Side-chain chemistry at the interface between a minibinder and dihydroneopterin aldolase

A protein surface that mixes charged and amide side chains with a few exposed nonpolar ones poses a difficult chemical problem. Its polar groups are already well served by water, so a binder must compensate for the solvation it removes while also fitting the shape beneath. The site considered here, on the bacterial folate biosynthesis enzyme dihydroneopterin aldolase, is such a surface, assembled from helices, strands and loops. The binder is a three-helix minibinder of 76 residues.

The target sequence is: MTPTISIVDLQLLCHIGVPATERAQPQKLLCTAIVPVPNLKKAAQTDNLTHTLNYFNLSQLLRRTAQAKERKLIETLAADLAHAALQQFPIPWIEIEIKKFILPKTRHVSLQARFLRPKSKSHRR

The starting binder sequence is: MSFVQELQANLETGTEEGFEKAMQLVKEYNEREMKEIPEEEKEKLLRTMENTTEFVTDTFKENRAHKEAEEAAAQQ

Backbone model:
């Protein structure tokens, strides 16, 4: 079992939804991101930011990505978040959960999916 | 740069100056949108205003706490 760290219920302000009127106003969505902890031994030995996944930087990347454009589907949002994270962090996978609220209280729909790093960049002579 | 992108950019600084600018942006956005929206949609906009304010205040607290932790670590 690989150790993981989770960013739980990160608030995202998103212009999202199929109807244009829904998409016109920002909506608060909640994002949970789960990533494996790379080099746990090295990070524990040095106890500094240069040898661990910077979870603050990951959370800011997720917010910037979510807020960079409008989207219709939460599936597209989750994929864009995962792609951005995999592109900028040395992690083999990321799991994304998006909660989108349909009703005023806590009632929501959620999408949860795990995204694996593409193998296309693995080259050997 | 869109409204939500401007909020994020100011809040990422983790500074009181960034927070004050983000809150001003929220105030301006809410005033503008409230003038242009039909009466039957105002309850939905009020919910959006509450969510936006919560996002700004919570994000600022998180980013300030992180900045303070980084500064404390750098002083050792």
């Amino acid at each position: 079992m690989t150790p993981t760290i989770s960013i739980v219920d990160l608030q995202l302000l998103c212009h999202i939804g199929v109807p244009a009127t829904e998409r016109a106003q920002p909506q608060k969505l909640l994002c949970t991101a789960i990533v494996p902890v790379p080099n746990l031994k090295k990070a524990a030995q040095t106890d500094n930011l240069t040898h661990t996944l910077n979870y603050f930087n990951l959370s800011q990347l997720l917010r910037r990505t979510a807020q960079a454009k409008e989207r219709k589907l939460i599936e597209t949002l989750a994929a864009d978040l995962a792609h951005a994270a995999l592109q900028q962090f040395p992690i083999p996978w990321i799991e994304i959960e998006i909660k989108k609220f349909i009703l005023p209280k806590t009632r929501h729909v959620s999408l949860q999916a795990r995204f694996l790093r593409p193998k296309s960049k693995s080259h050997r002579r | 740069m869109s409204f939500v992108q401007e909020l994020q950019a100011n809040l990422e600084t983790g500074t009181e100056e960034g927070f004050e600018k983000a809150m001003q942006l929220v105030k301006e956005y809410n005033e503008r949108e409230m003038k242009e929206i039909p009466e039957e949609e105002k309850e939905k906009l009020l919910r959006t205003m509450e969510n936006t304010t919560e996002f700004v205040t919570d994000t600022f607290k998180e980013n300030r706490a992180h900045k303070e932790a980084e500064e404390a670590a750098a002083q050792q």

All structures and binding effects described here are computed estimates, which only experiment could confirm. Each variant carries one or more replacements in the binder and is compared with the parent sequence, meaning the best design up to that point.

Under H66Q, the predicted affinity of the binder moves downward. His66, in the binder's third helix, rests against target Phe56, whereas the glutamine variant cannot be placed on the target with confidence. A flexible amide may be a poorer partner for the phenyl ring than the flat imidazole is.

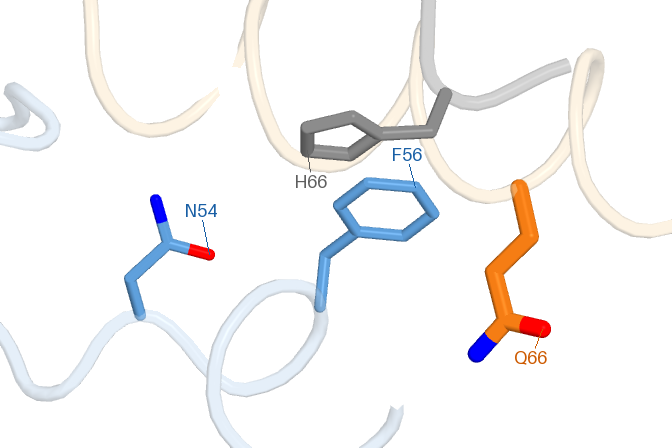
H66Q is laid onto the parent's pose near target Asn54 and Phe56, with the old side chain in gray, the new one in orange and the target's residues in blue. Only one of the repeated predictions is pictured each time, with dashes for its possible hydrogen bonds; the text counts only contacts that most of the models share.

When it comes to Q5M with H66W, modelled binding gets worse. In the parent sequence, Gln5 of the first helix lies against target Ala68, and His66 meets target Phe56. Both replacements add nonpolar surface, yet no reliable binding arrangement emerges, and neither can be blamed individually.

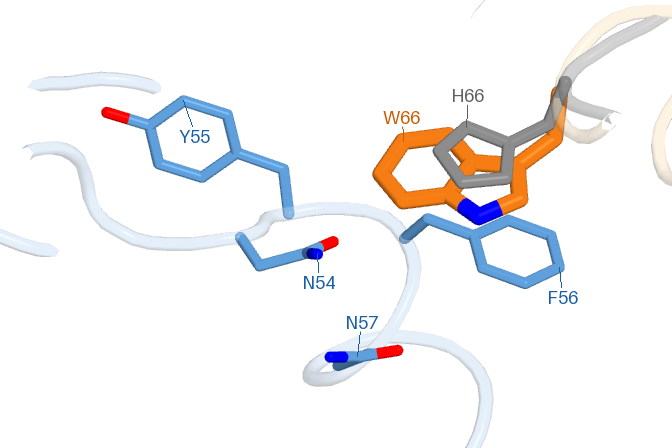
H66W is laid onto the parent's pose beside target Asn54, Tyr55, Phe56 and Asn57.

It would seem that Q5H with T59N leaves predicted affinity lower. Besides altering the residue that meets target Ala68, this variant removes Thr59 of the third helix, which leans on target Arg63 and hydrogen bonds to it. Asparagine may not reproduce the fit of the branched threonine, but the variant's position is too uncertain to show this.

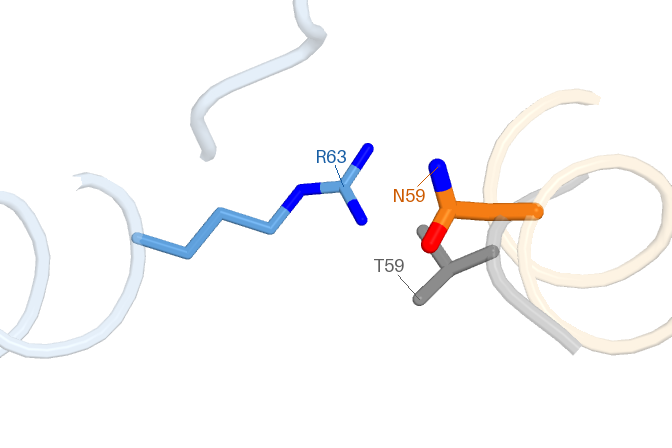
T59N is superimposed on the parent's pose next to target Arg63.

Modelling suggests that, upon N63Y, the binder loses affinity for the target. Binder Asn63 sits about a turn from His66 and shares its contact with target Phe56. An aromatic pairing is chemically plausible, but the variant has no dependable pose, possibly because tyrosine is too large for this position.

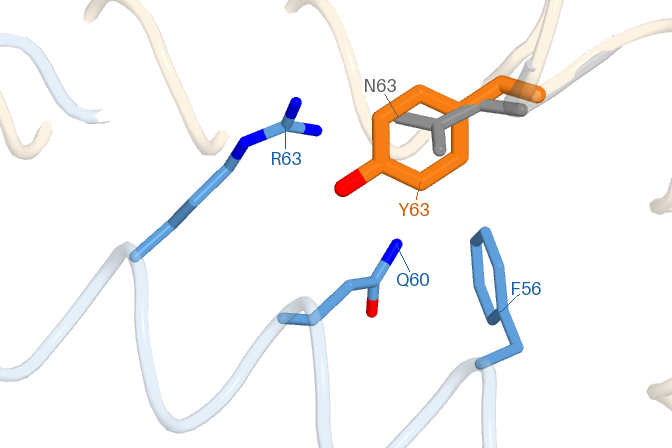
N63Y is superimposed on the parent's pose among target Phe56, Gln60 and Arg63.

Binding after T48L with E54A is reduced, according to the prediction. These third-helix residues originally serve different purposes: Thr48 touches target Pro26, and Glu54 forms a salt bridge with target Lys28. Alanine cannot keep that charge pair, which may contribute, although the variant yields no trustworthy complex. The starting design remains the parent sequence.

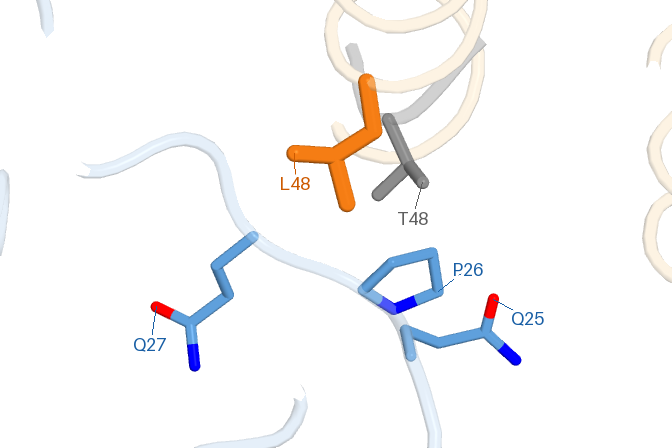
T48L is shown with target Gln25, Pro26 and Gln27.

Once E33R, K44R and N51Q are made, the predicted interaction is greatly strengthened. In the third helix, Asn51 only rests against target Lys28, while Gln51, longer by one methylene, also hydrogen bonds to its backbone. In the second helix, the hydrogen bond from Glu33 to target Gln25 gives way to a glancing contact from Arg33. Lys44 of the third helix grazes target Glu22, whereas Arg44 finds no steady partner.

Elsewhere, binder Thr52 gains contact with target Leu13, and binder Asn63 a hydrogen bond to target Gln60. Binder Tyr29 and Thr59 lose their hydrogen bonds to target Gln25 and Arg63 respectively, and binder Arg47 leaves target Pro104. The new backbone bond is an attractive explanation, but its effect is not isolated. All three replacements are carried forward.

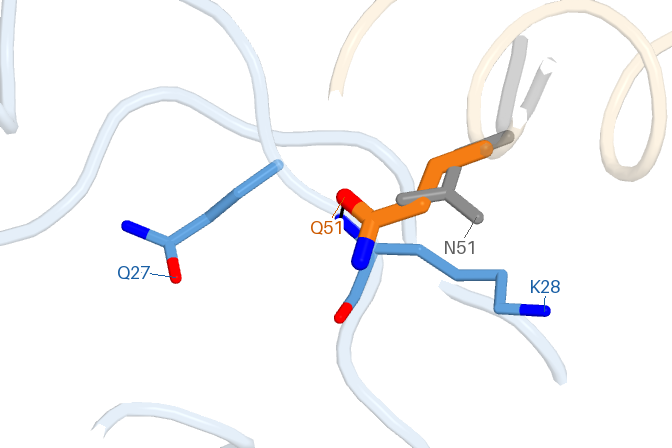
N51Q is shown beside target Gln27 and Lys28.

Under Q5Y with L45Q, computed affinity moves sharply downward. Binder Gln5 now lies against target Gln67, whereas tyrosine only brushes that residue and Ala68. In the third helix, Gln45 engages target Gln25 more fully than Leu45 does, and binder Tyr29, Arg33 and Thr48 gain contacts around target Ala24 and Gln25. However, the Gln51 backbone bond disappears, and binder Thr48 and Thr59 part from target Pro26 and Arg63. The binder may be shifting toward one patch at the expense of more useful contacts.

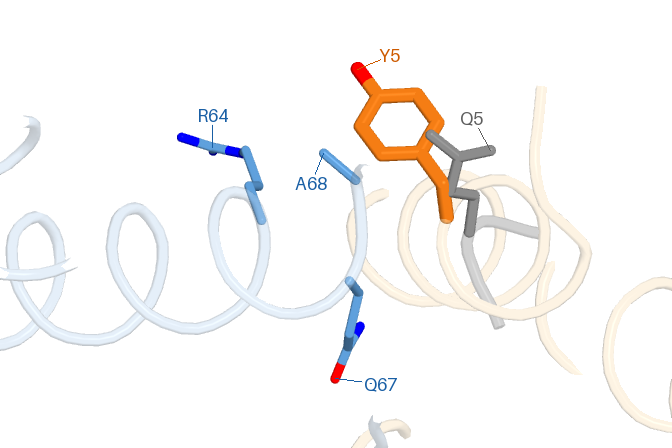
Q5Y is shown with target Arg64, Gln67 and Ala68.

In the case of E12Q, R33H and N63E, predicted binding gets much worse. In the parent sequence, Glu12 of the first helix forms a salt bridge with target Arg64, Arg33 skims target Gln25, and Asn63 contacts target Phe56 while hydrogen bonding to target Gln60. The variant has no credible pose. Neutralizing a salt-bridge partner and placing a charge beside a phenyl ring could both be costly.

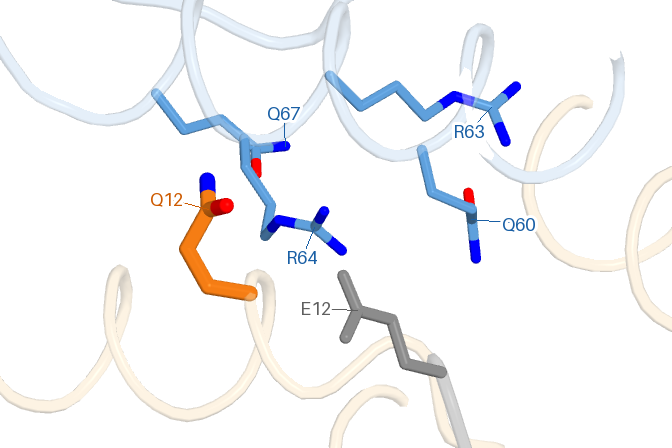
E12Q is laid onto the parent's pose near target Gln60, Arg63, Arg64 and Gln67.

It appears that L7W with R44M leaves modelled affinity far lower. Leu7 of the first helix only just reaches target Leu13, and binder Arg44 has no persistent contact, so the old contacts explain little, and the new ones cannot be assigned reliably. One possibility is that the bulky indole disturbs the binder's own helical packing.

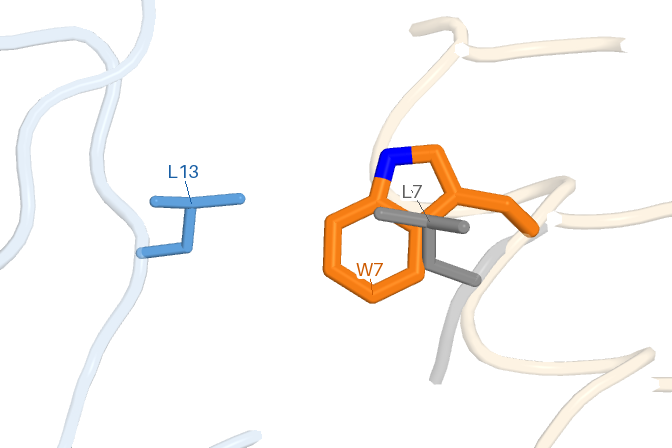
L7W is shown next to target Leu13.

Modelling indicates that, upon I37V, the binder gains affinity. This residue lies in the loop between the second and third helices, and isoleucine and valine alike make only marginal contact with target Gln25. The contacts do not explain the gain. Val37 joins the parent sequence.

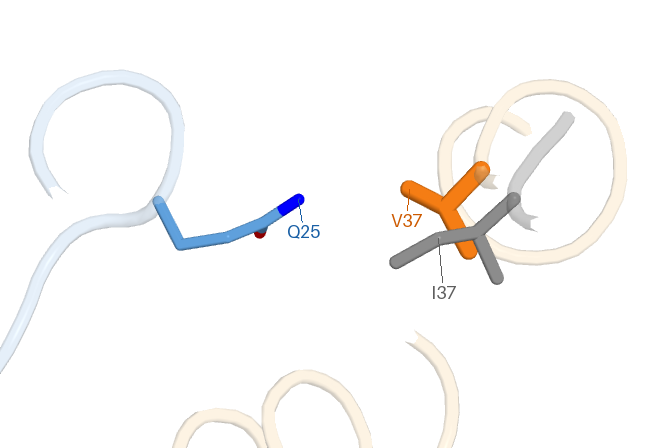
I37V is shown near target Gln25.

Binding after R33K is essentially unchanged, as far as the prediction goes. Binder Arg33 grazes target Ala24 and Gln25, and lysine settles more closely against Gln25 while keeping the positive charge. The closer contact brings no evident benefit, so arginine stays.

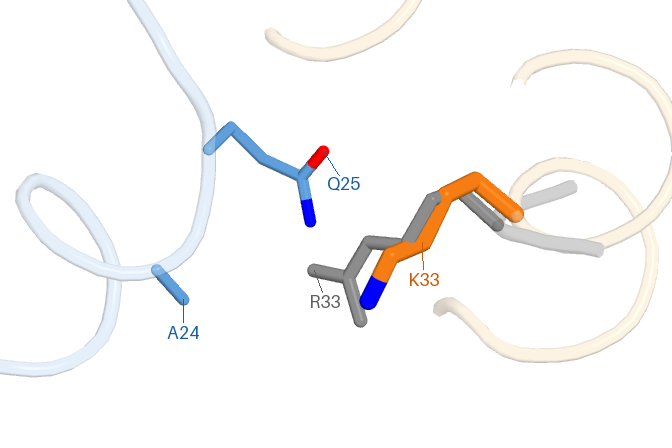
R33K is shown with target Ala24 and Gln25.

Once E12H is made, the modelled interaction is undermined. Binder Glu12 lies along target Arg64 and pairs with its charge, while histidine makes only a faint contact with target Gln60. Because this replacement stands alone, it supports the inference that a carboxylate facing Arg64 is valuable, in keeping with the earlier variant containing E12Q.

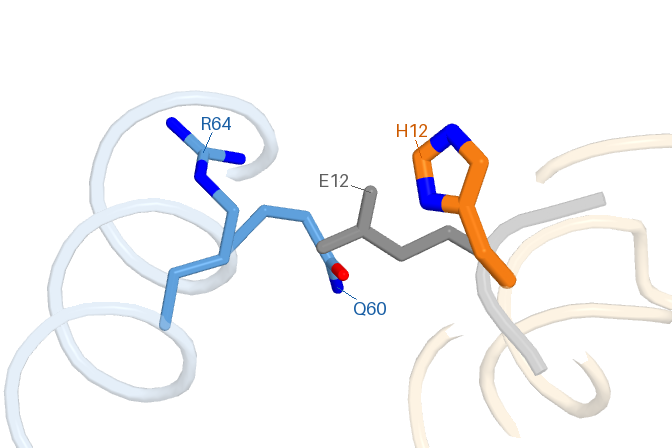
E12H is shown with target Gln60 and Arg64.

Under D58H, N63V and H66I, predicted affinity hardly moves. Along the third helix, the hydrogen bond from Asp58 to target Gln11 becomes a simple contact from histidine. Val63 gives up the asparagine's bond to target Gln60 and lies against target Phe56, which Ile66 touches as His66 does. Binder Glu70 also reaches target Leu53. Added packing may offset the lost hydrogen bonds, and the parent sequence is retained.

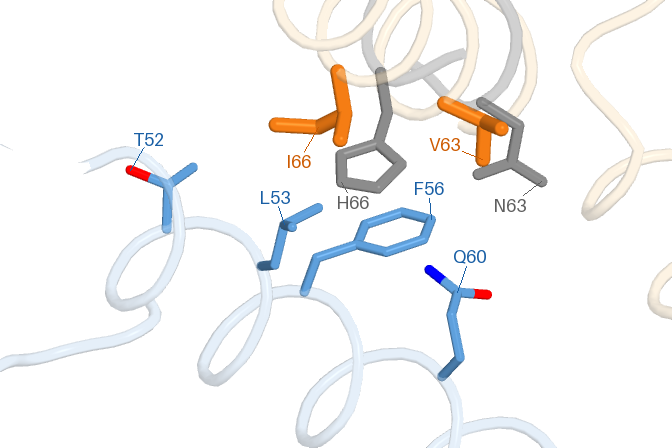
N63V and H66I are shown with target Thr52, Leu53, Phe56 and Gln60.

When it comes to T48N with F55Y, computed binding gets better. Phe55, midway along the binder's third helix, nestles among target Gln11, Leu12, Leu13 and Arg63. Tyrosine preserves all of this and adds a hydrogen bond to target Gln67. Meanwhile, Asn48 sits against target Gln25, where Thr48 only skims Gln25 and Pro26. Adding a hydroxyl without sacrificing the ring seems well suited to this mixed surface, although either replacement could be responsible. Both are carried forward.

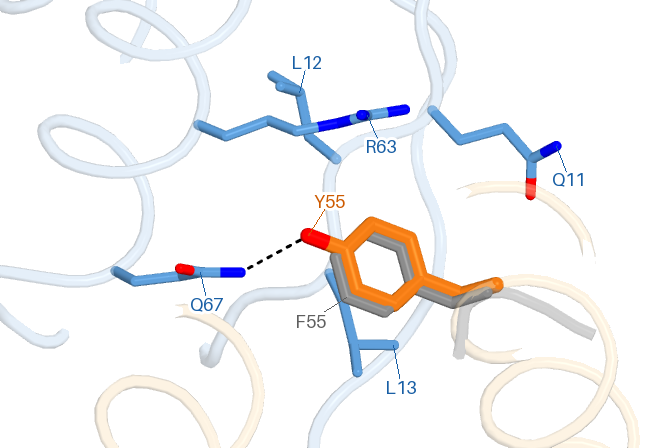
F55Y is shown among target Gln11, Leu12, Leu13, Arg63 and Gln67.

It would seem that L45V with D58Q leaves predicted affinity about where it was. Valine keeps the leucine's contact with target Gln25, Gln58 touches target Gln11 without the aspartate's hydrogen bond, and binder Arg33 gains contact with target Ala24. As in the variant containing D58H, the bond to Gln11 appears replaceable. Neither replacement is adopted.

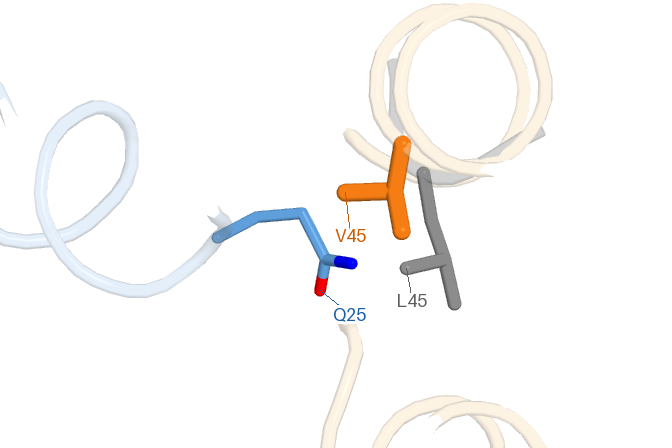
L45V is shown beside target Gln25.

Modelling suggests that, upon E41Q with T52W, the binder loses affinity. Glu41, early in the third helix, rests on target Thr21, which glutamine scarcely reaches. Trp52 keeps the threonine's contact with target Leu13, extends to target Pro26 and hydrogen bonds to its backbone. These additions do not account for a loss, which may reflect the cost of accommodating the indole or the weakened contact with Thr21.

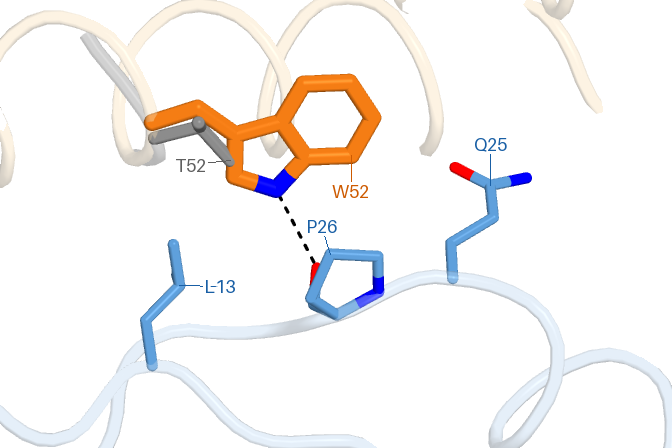
T52W is shown with target Leu13, Gln25 and Pro26.

Binding after R44Y, T52F and N63S is predicted to be greatly reduced. Arg44, which in the current parent sequence lies against target Glu22, gives way to a tyrosine with no stable partner. Phe52 adds target Pro26 to the existing Leu13 contact, but Ser63 barely reaches target Phe56 and Gln60, both of which asparagine engages. Although binder Glu12 gains contact with target Gln60, binder Glu41 and Leu45 separate from target Thr21 and Gln25, and the Gln51 backbone bond is lost. A large ring at position 52 again accompanies a decline, perhaps by displacing the helix.

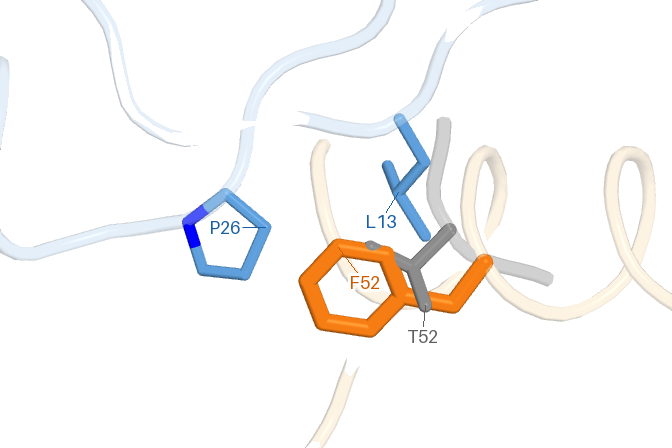
T52F is shown with target Leu13 and Pro26.

Once T59Q and H66I are made, the computed interaction is weakened. Ile66 maintains contact with target Phe56, but Gln59 only grazes target Arg63, against which threonine sits closely. The binder's second helix gains hydrogen bonds to target Gln25 and the backbones of Thr21 and Ala24. Against this, binder Gln8 leaves target Arg63, Glu41 leaves target Thr21, and Gln51 loses its backbone bond. Since H66I is tolerated in an earlier combination, T59Q is the likelier cause, though it is not tested alone.

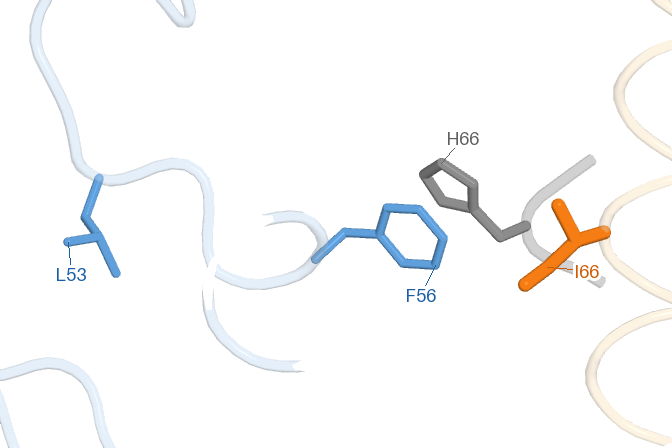
H66I is shown with target Leu53 and Phe56.

Under Q75K, predicted affinity does not appreciably move. Position 75 lies at the far end of the binder's third helix, where neither glutamine nor lysine makes lasting contact with the target. The added charge is probably too remote to matter, and the parent sequence is kept.

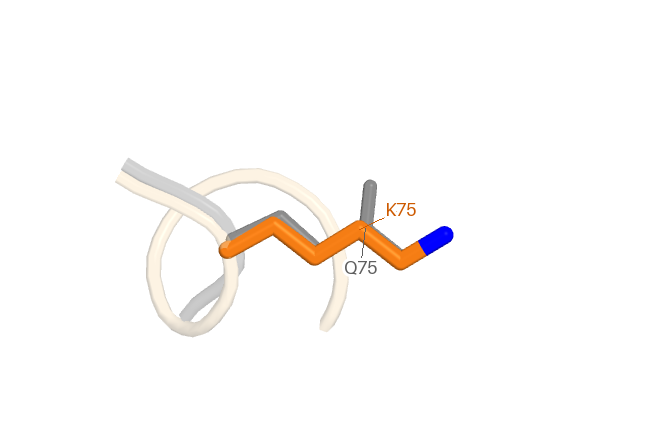
Q75K is shown with no target residue close enough to be drawn.

The best design overall carries E33R, I37V, K44R, T48N, N51Q and F55Y. It is predicted to bind far better than the starting design, and its interface is modelled with confidence.

Its sequence is: MSFVQELQANLETGTEEGFEKAMQLVKEYNERRMKEVPEEEKERLLRNMEQTTEYVTDTFKENRAHKEAEEAAAQQ

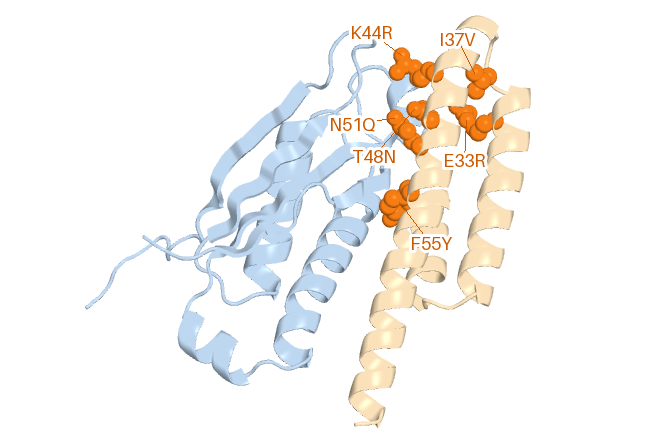
The whole final complex is shown with the target in pale blue, the binder in pale orange and the side chains that differ from the start as orange spheres.

The predictions favor a binder whose third helix carries most of the interface. At its centre, position 55 suits an aromatic ring that covers target Gln11 to Leu13 and Arg63, with a hydroxyl for target Gln67. Position 51 suits an amide long enough to reach the backbone of target Lys28, a bond whose loss recurs in variants predicted to be weaker. Compact threonines at 52 and 59 meet target Leu13 and Arg63, and asparagine at 48 meets target Gln25. Beside target Phe56, the models favor asparagine at 63 and histidine at 66, while tolerating valine and isoleucine there in one combination. The first helix contributes the small nonpolar Val4 and the amides Gln5 and Gln8, all touching target Gln67. Binder glutamates at 12, 54 and 62 answer target Arg64, Lys28 and Arg63, with the most direct support for Glu12. Valine is preferred to isoleucine at loop position 37, and positions 33, 58 and 75 allow some latitude.

The predictions disfavor removing the charge at binder position 12, or placing tyrosine at 63 or glutamine at 66. With less certainty, because the replacements come in combination, they also disfavor large aromatic side chains at 5, 7, 52 and 66 and amides at 59. Extra contacts around target Ala24 to Pro26 do not appear worth having if they cost the binder its hold on target Lys28 and Arg63.